# Fitting a helical minibinder to MraZ

How does a small helical protein cover a surface where aromatic rings and methionines lie among charged side chains and exposed backbone? It has to bury the oily groups while leaving the polar ones either water or a partner. That is the problem posed by our target, the transcriptional regulator MraZ from Anaeromyxobacter sp.

Here is the target: MFFGTFNHAIDAKGRTSLPAKFREALAAAGEPRIVLMQYPHWRAVQALPQSVWNELVKKVMEASPLDARWQRNVLKFVSSAHEVDLDVHGRVLVPPPLREWAGLQKDVVWVGMGRTIHLYDRAAYDEQMSAEIPADQVVDFFRTA

And here is our starting binder, 73 residues in three helices: MSVREQHRIFMKLLPAMMERLEELENSGDTAGAEAEEEAMLALINMYEAKMLEIAAQTDFEEYLRMLEEPDGQ

This is the structural model for those sequences.
């Protein structure tokens, strides 16, 4: 499980360190590789352990015809996937298309999402965090739960 | 509620819960920490379900446009 928020930097070549806590979790699970893809629901990079990636692909391939629009949308983002290795310093290379999708500049934020990880541009992340939320929107968010 | 508004709510709630999880772990409250992890996963699942519902009902190009629109547009 991946939990926590970590501020990092990404260099001009697209290299950034994966948080030590996340590297430890991957090592403990025997997951030496991760998959990077476009996150379909926001301008972020989604990072998945190989096993979680395999589950996603299986679910997409097994989706019923009644879910065709969802399947089609997810397949477009699944096709953006890049299998990457951590280097000897615990860094990953984020490919240019994924950096462009997420708008990654110099400062980035890694966010644990349980079974997956997200990577955000730091300025965009901070902008979202600074906005005030009307109470009726919070109520509406939970209404269908 | 727009995609952007739902994402903003989610992204504000999750860090607050992560702070609480850290406090519970530091105090040695193992049962409380497990409960907070379950609540965080439930929030993540709820958000993902909301986004999938919108994506399933929306044309792909329209969905991409919704992700790019400023709040209140």
């Amino acid at each position: 499980m991946f939990f926590g928020t970590f501020n990092h930097a990404i260099d001009a070549k697209g290299r950034t360190s994966l948080p030590a806590k996340f590297r430890e979790a991957l090592a403990a699970a025997g997951e030496p590789r991760i998959v990077l893809m476009q996150y379909p629901h926001w301008r972020a990079v989604q990072a998945l352990p190989q096993s979680v990636w395999n589950e996603l692909v299986k679910k997409v391939m097994e989706a019923s015809p009644l879910d065709a629009r969802w399947q089609r949308n997810v397949l477009k983002f699944v096709s953006s996937a890049h299998e990457v290795d951590l280097d000897v310093h615990g860094r990953v290379l984020v490919p240019p298309p994924l950096r462009e999708w997420a708008g990654l500049q110099k400062d980035v934020v890694w966010v644990g999402m349980g079974r997956t990880i997200h990577l955000y541009d730091r300025a965009a992340y901070d902008e979202q965090m600074s906005a005030e939320i009307p109470a009726d929107q919070v109520v509406d968010f939970f209404r269908t739960a | 509620m727009s995609v952007r508004e739902q994402h903003r709510i989610f992204m504000k709630l999750l860090p607050a819960m992560m702070e609480r999880l850290e406090e519970l772990e530091n105090s040695g409250d193992t049962a409380g920490a497990e409960a907070e992890e379950e609540a965080m996963l439930a929030l993540i699942n709820m958000y993902e379900a909301k986004m999938l519902e919108i994506a399933a009902q929306t044309d792909f190009e329209e969905y991409l446009r919704m992700l790019e629109e400023p709040d209140g547009q």

Every structure here is computed, and every verdict on binding comes from a prediction about the interface, not a measurement. Each mutant is made from, and compared with, the best design so far, the incumbent.

## E5N

We begin in helix 1, where binder E5 only grazes target Q137. With asparagine, predicted binding is essentially unchanged. N5 hydrogen-bonds to Q137, but a bond at the rim may gain little over water. We keep the starting design.

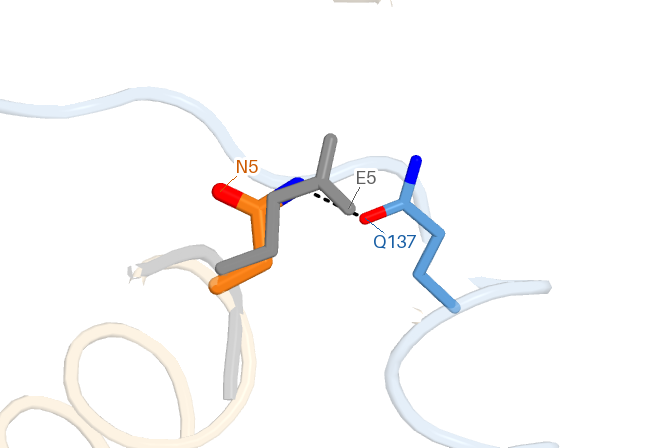
E5N beside target Q137, with the old side chain gray, the new one orange and target residues blue. Dashes in these pictures mark polar contacts in a single prediction; the text follows the consensus of the predictions, so the two can differ.

## M18E

Further along helix 1, M18 rests against target G4. Glutamate is predicted to be advantageous, and this mutant becomes the incumbent. E18 keeps that contact and adds hydrogen bonds to target T5, including its backbone, which plausibly explains the gain.

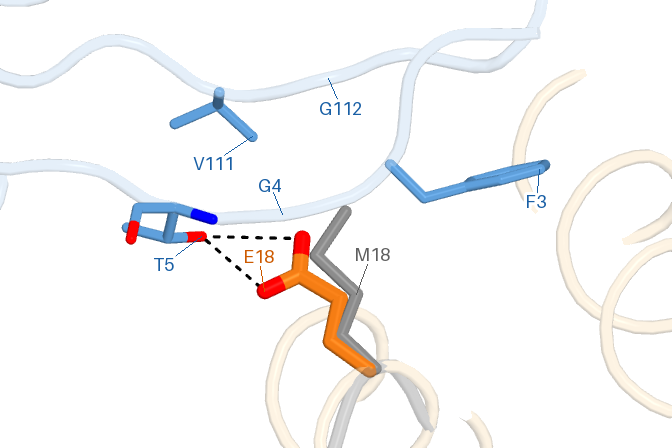
M18E near target F3, G4, T5 and V111.

## I9H, M40I and L41Y

Binder I9 lies against target I133, Q137 and F141. In helix 2, M40 and L41 cover target F3, with L41 also reaching target M1. Predicted binding is sharply reduced. No reliable bound arrangement emerges, so disrupted hydrophobic packing is only a guess.

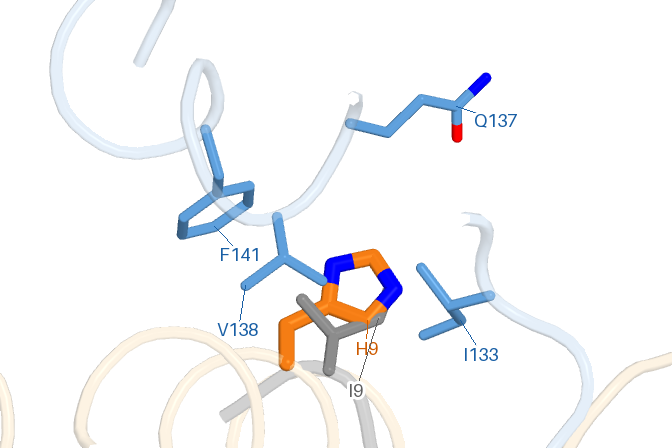
I9H among target I133, Q137 and F141.

## R8Q and P15A

Back in helix 1, R8 leans on target A131 and I133, and P15 on target M129. The pair is computed to be strongly favorable, and we carry both forward.

Q8 hydrogen-bonds with target Q128, as does binder H7, and binder M11 gains target V111 and M113. A15 itself makes little contact. Proline lacks the amide hydrogen that a helix needs, so replacing it may seat the helix better, but this mutant cannot apportion the credit.

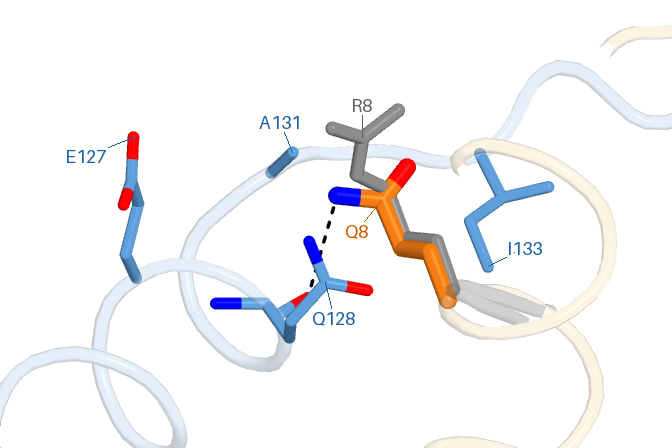
R8Q beside target Q128, A131 and I133.

## E5Q

Binder E5, still just brushing target Q137, now becomes glutamine. The change is predicted to be tolerated, and the incumbent stays. Q5 is equally detached, suggesting again that this position contributes little.

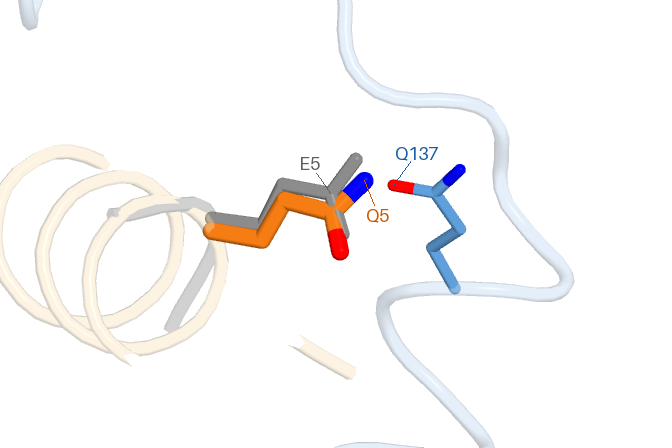
E5Q next to target Q137.

## M46F

In helix 2, M46 sits against target F141 and F142. Phenylalanine leaves predicted binding about where it is, so we retain methionine. The ring meets the same two partners, and apparently either hydrophobic side chain serves.

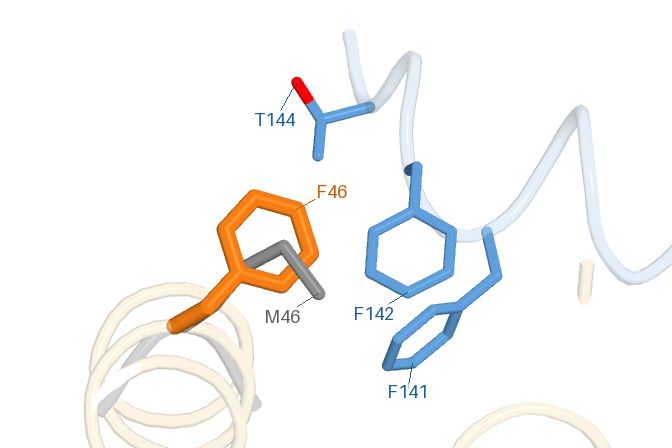
M46F beside target F141 and F142.

## R4L

Early in helix 1, R4 lies on target W42 and forms a salt bridge with target E127. Leucine is computed to be neutral and is not adopted. It keeps the W42 contact without the bridge, while hydrogen bonds around target Q128 rearrange. The charge seems dispensable.

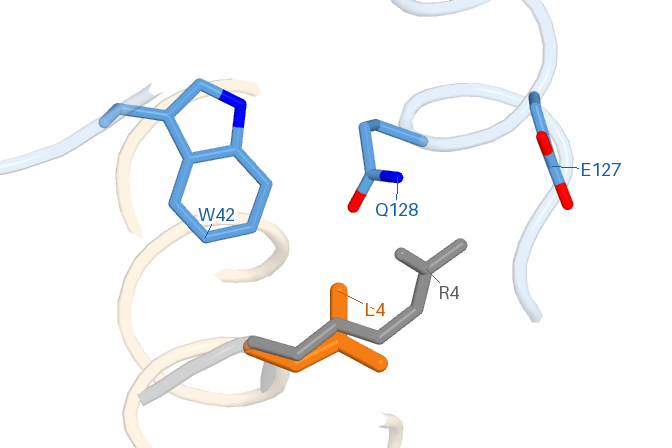
R4L near target W42, E127 and Q128.

## E18P and Y63V

Binder E18 touches target G4 and hydrogen-bonds to T5, while Y63, in helix 3, hydrogen-bonds to target H41. This mutant is predicted to be severely damaging. Those bonds vanish, leaving P18 on G4 and V63 scarcely reaching target P40. Proline may also distort helix 1, which loses other contacts, though either change could be responsible.

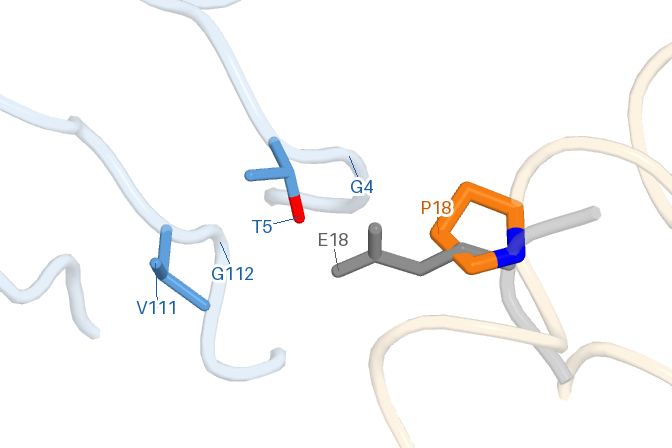
E18P beside target G4 and T5.

## M51Y and L64E

M51 in helix 2 contacts target H41, and L64 in helix 3 contacts target W101. Together the changes are computed to be unfavorable. Both new residues keep those partners, so the contacts offer no clear explanation. Pressing a carboxylate against tryptophan may cost hydration, or tyrosine may fit poorly.

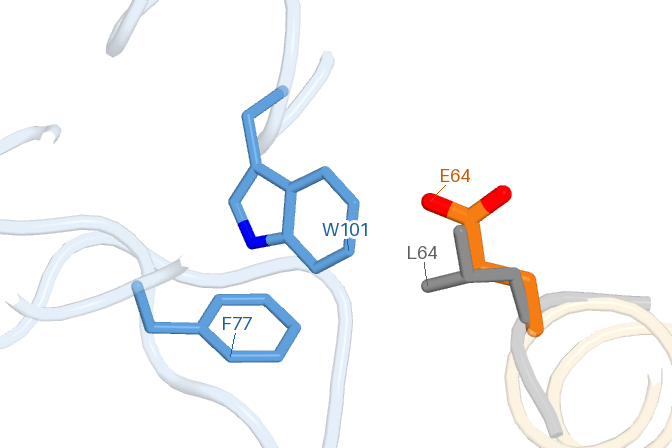
L64E near target F77 and W101.

## F10P, M40R and D71P

Binder F10 nestles against target M113 and F141, binder M40 covers target F3, and D71, in the binder's tail, has no lasting partner. Predicted binding is greatly reduced, and there is no dependable complex to inspect. A proline within helix 1 and a charge beside F3 are both reasonable suspects.

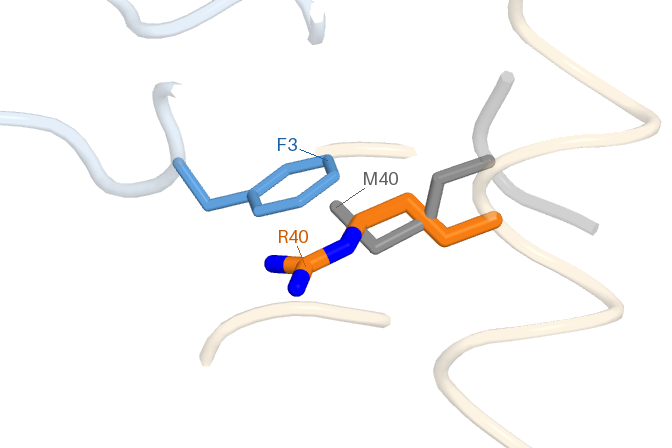
M40R next to target F3.

## Q8R, T58V and F60V

Binder Q8 hydrogen-bonds with target Q128, loop residue T58 makes no persistent contact, and F60 in helix 3 touches target W70, N73 and F77. Predicted binding is improved, and all three changes enter the incumbent.

The restored R8 spans target Q128, A131 and I133. V58 skims target R69 and N73, while V60 meets target K76 and bonds to N73 through its own backbone. Binder Q57 also regains a backbone bond to R69. Perhaps the loop settles better, although no change is tested alone.

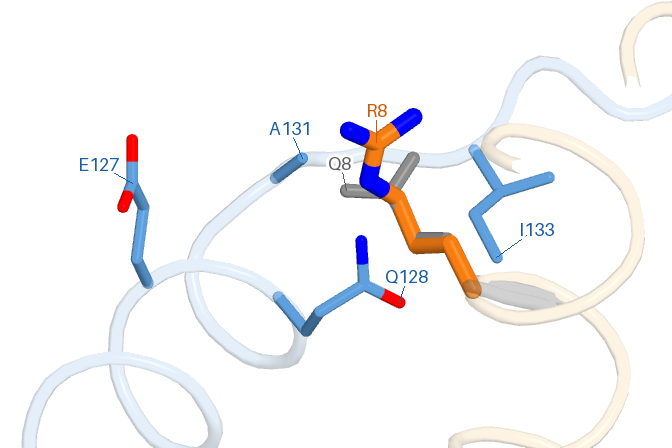
Q8R among target Q128, A131 and I133.

## E37F and L67Y

E37 in helix 2 rests on target F3, and L67 in helix 3 on target H41 and W101. The combination is computed to be highly unfavorable. F37 stays on F3, while Y67 bonds to the H41 backbone and trades W101 for target W42. Binder L21 and L41 each lose a contact, so the larger rings may be displacing useful packing.

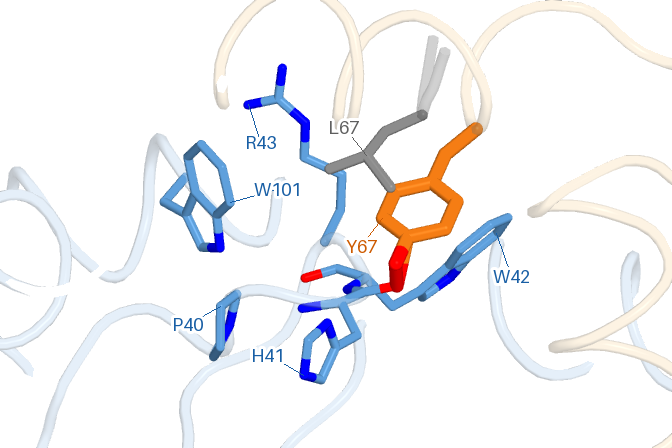
L67Y among target H41, W42 and W101.

## E18F

We return to binder E18, which touches target G4 and hydrogen-bonds to T5. With phenylalanine, predicted binding is effectively unchanged, so glutamate stays. F18 gives up the bond but spreads across target F3, G4 and V111. Broader packing seems to compensate, giving this position two workable chemistries.

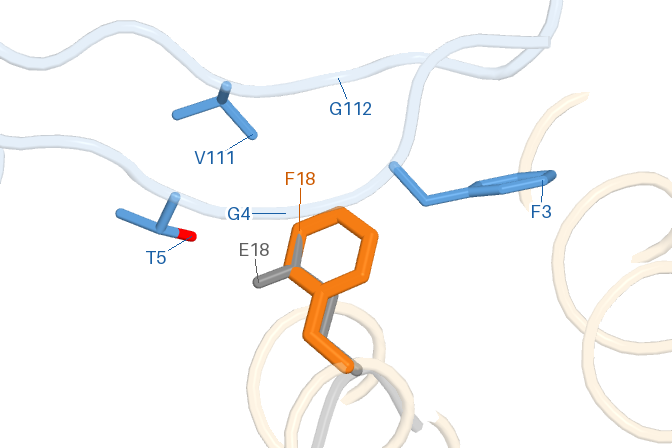
E18F near target F3, G4, T5 and V111.

## F10D, L13W and D59E

In helix 1, F10 contacts target M113 and F141, and L13 contacts target F141 and F142. Binder loop residue D59 lightly brushes target R69 and N73. The trio is predicted to be very damaging.

D10 hardly reaches F141, W13 shifts to target I133 and V138, and binder M1 and I9 lose F141 too. E59 gains salt bridges with target R69 and R72, but these apparently cannot repay the disturbed hydrophobic cluster.

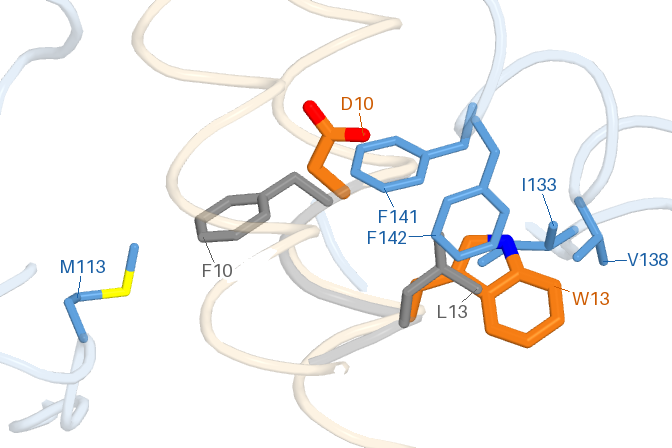
L13W and F10D among target M113, I133, V138, F141 and F142.

## R4V, H7Y and M51T

Binder R4 and H7 share target W42, and H7 also hydrogen-bonds to target Y120 and Q128. Binder M51 lies on target H41. Here predicted binding is reduced. All three keep their neighbors, but Y7 lacks histidine's hydrogen bonds, and binder M11 and L14 leave target M113. Those losses may matter, as may the shorter side chain at 51.

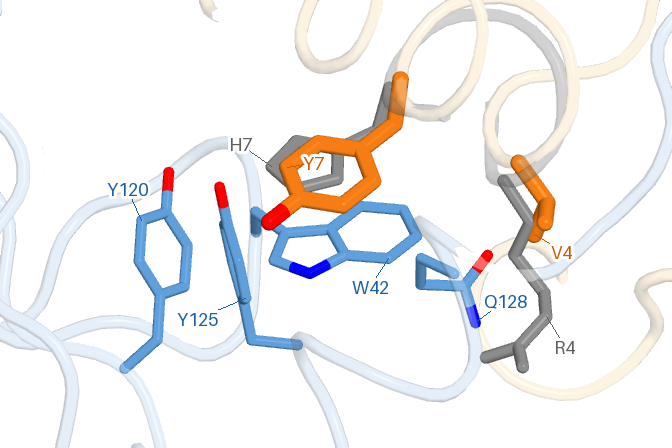
H7Y and R4V near target W42, Y120 and Q128.

## M51H and E68N

Binder M51 adjoins target H41, while E68 in helix 3 forms a salt bridge with target R43. The mutant is computed to be unfavorable. H51 still touches H41, N68 offers R43 only a hydrogen bond, and binder H7 switches bonding partners. Losing the charge pair, the methionine or both could explain it.

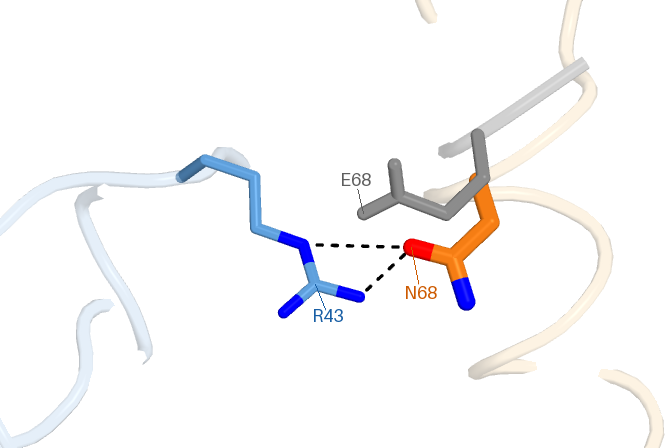
E68N beside target R43.

## P15A, M18E, T58V and F60V together

The best design of the series is the incumbent established by Q8R, T58V and F60V. With position 8 back at arginine, it differs from the start at four positions, and its predicted binding is greatly improved.

Here is its sequence: MSVREQHRIFMKLLAAMEERLEELENSGDTAGAEAEEEAMLALINMYEAKMLEIAAQVDVEEYLRMLEEPDGQ

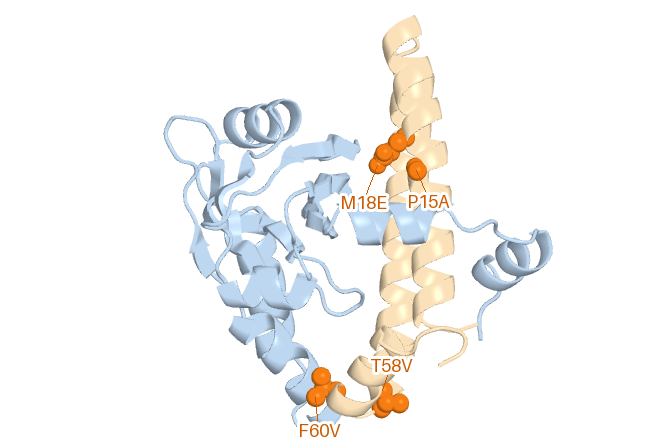
The final complex, with the target pale blue, the binder pale orange and side chains that differ from the start as orange spheres.

So what does MraZ want from a binder? The predictions favor hydrophobic coverage: binder I9, F10, L13, L43 and M46 around target F141 and F142, binder M11 on target M113, binder M40 and L41 on target F3, and binder L64 and L67 on target W101. Around that core, they favor keeping binder H7, Y63 and E68 as polar partners, along with methionine at 51. Most of this rests on modelled contacts and grouped changes, so individual contributions remain uncertain.

Binder position 18 is predicted to do well with either a hydrogen-bonding glutamate or a broadly packing phenylalanine, while positions 4, 5 and 46 tolerate the changes tried. The favored combination also has alanine at 15 and valines at 58 and 60. The predictions argue against proline within helix 1, charges at 10, 40 or 64, and bulky rings at 13, 41 or 67, even when the mutant gains a hydrogen bond or salt bridge in return.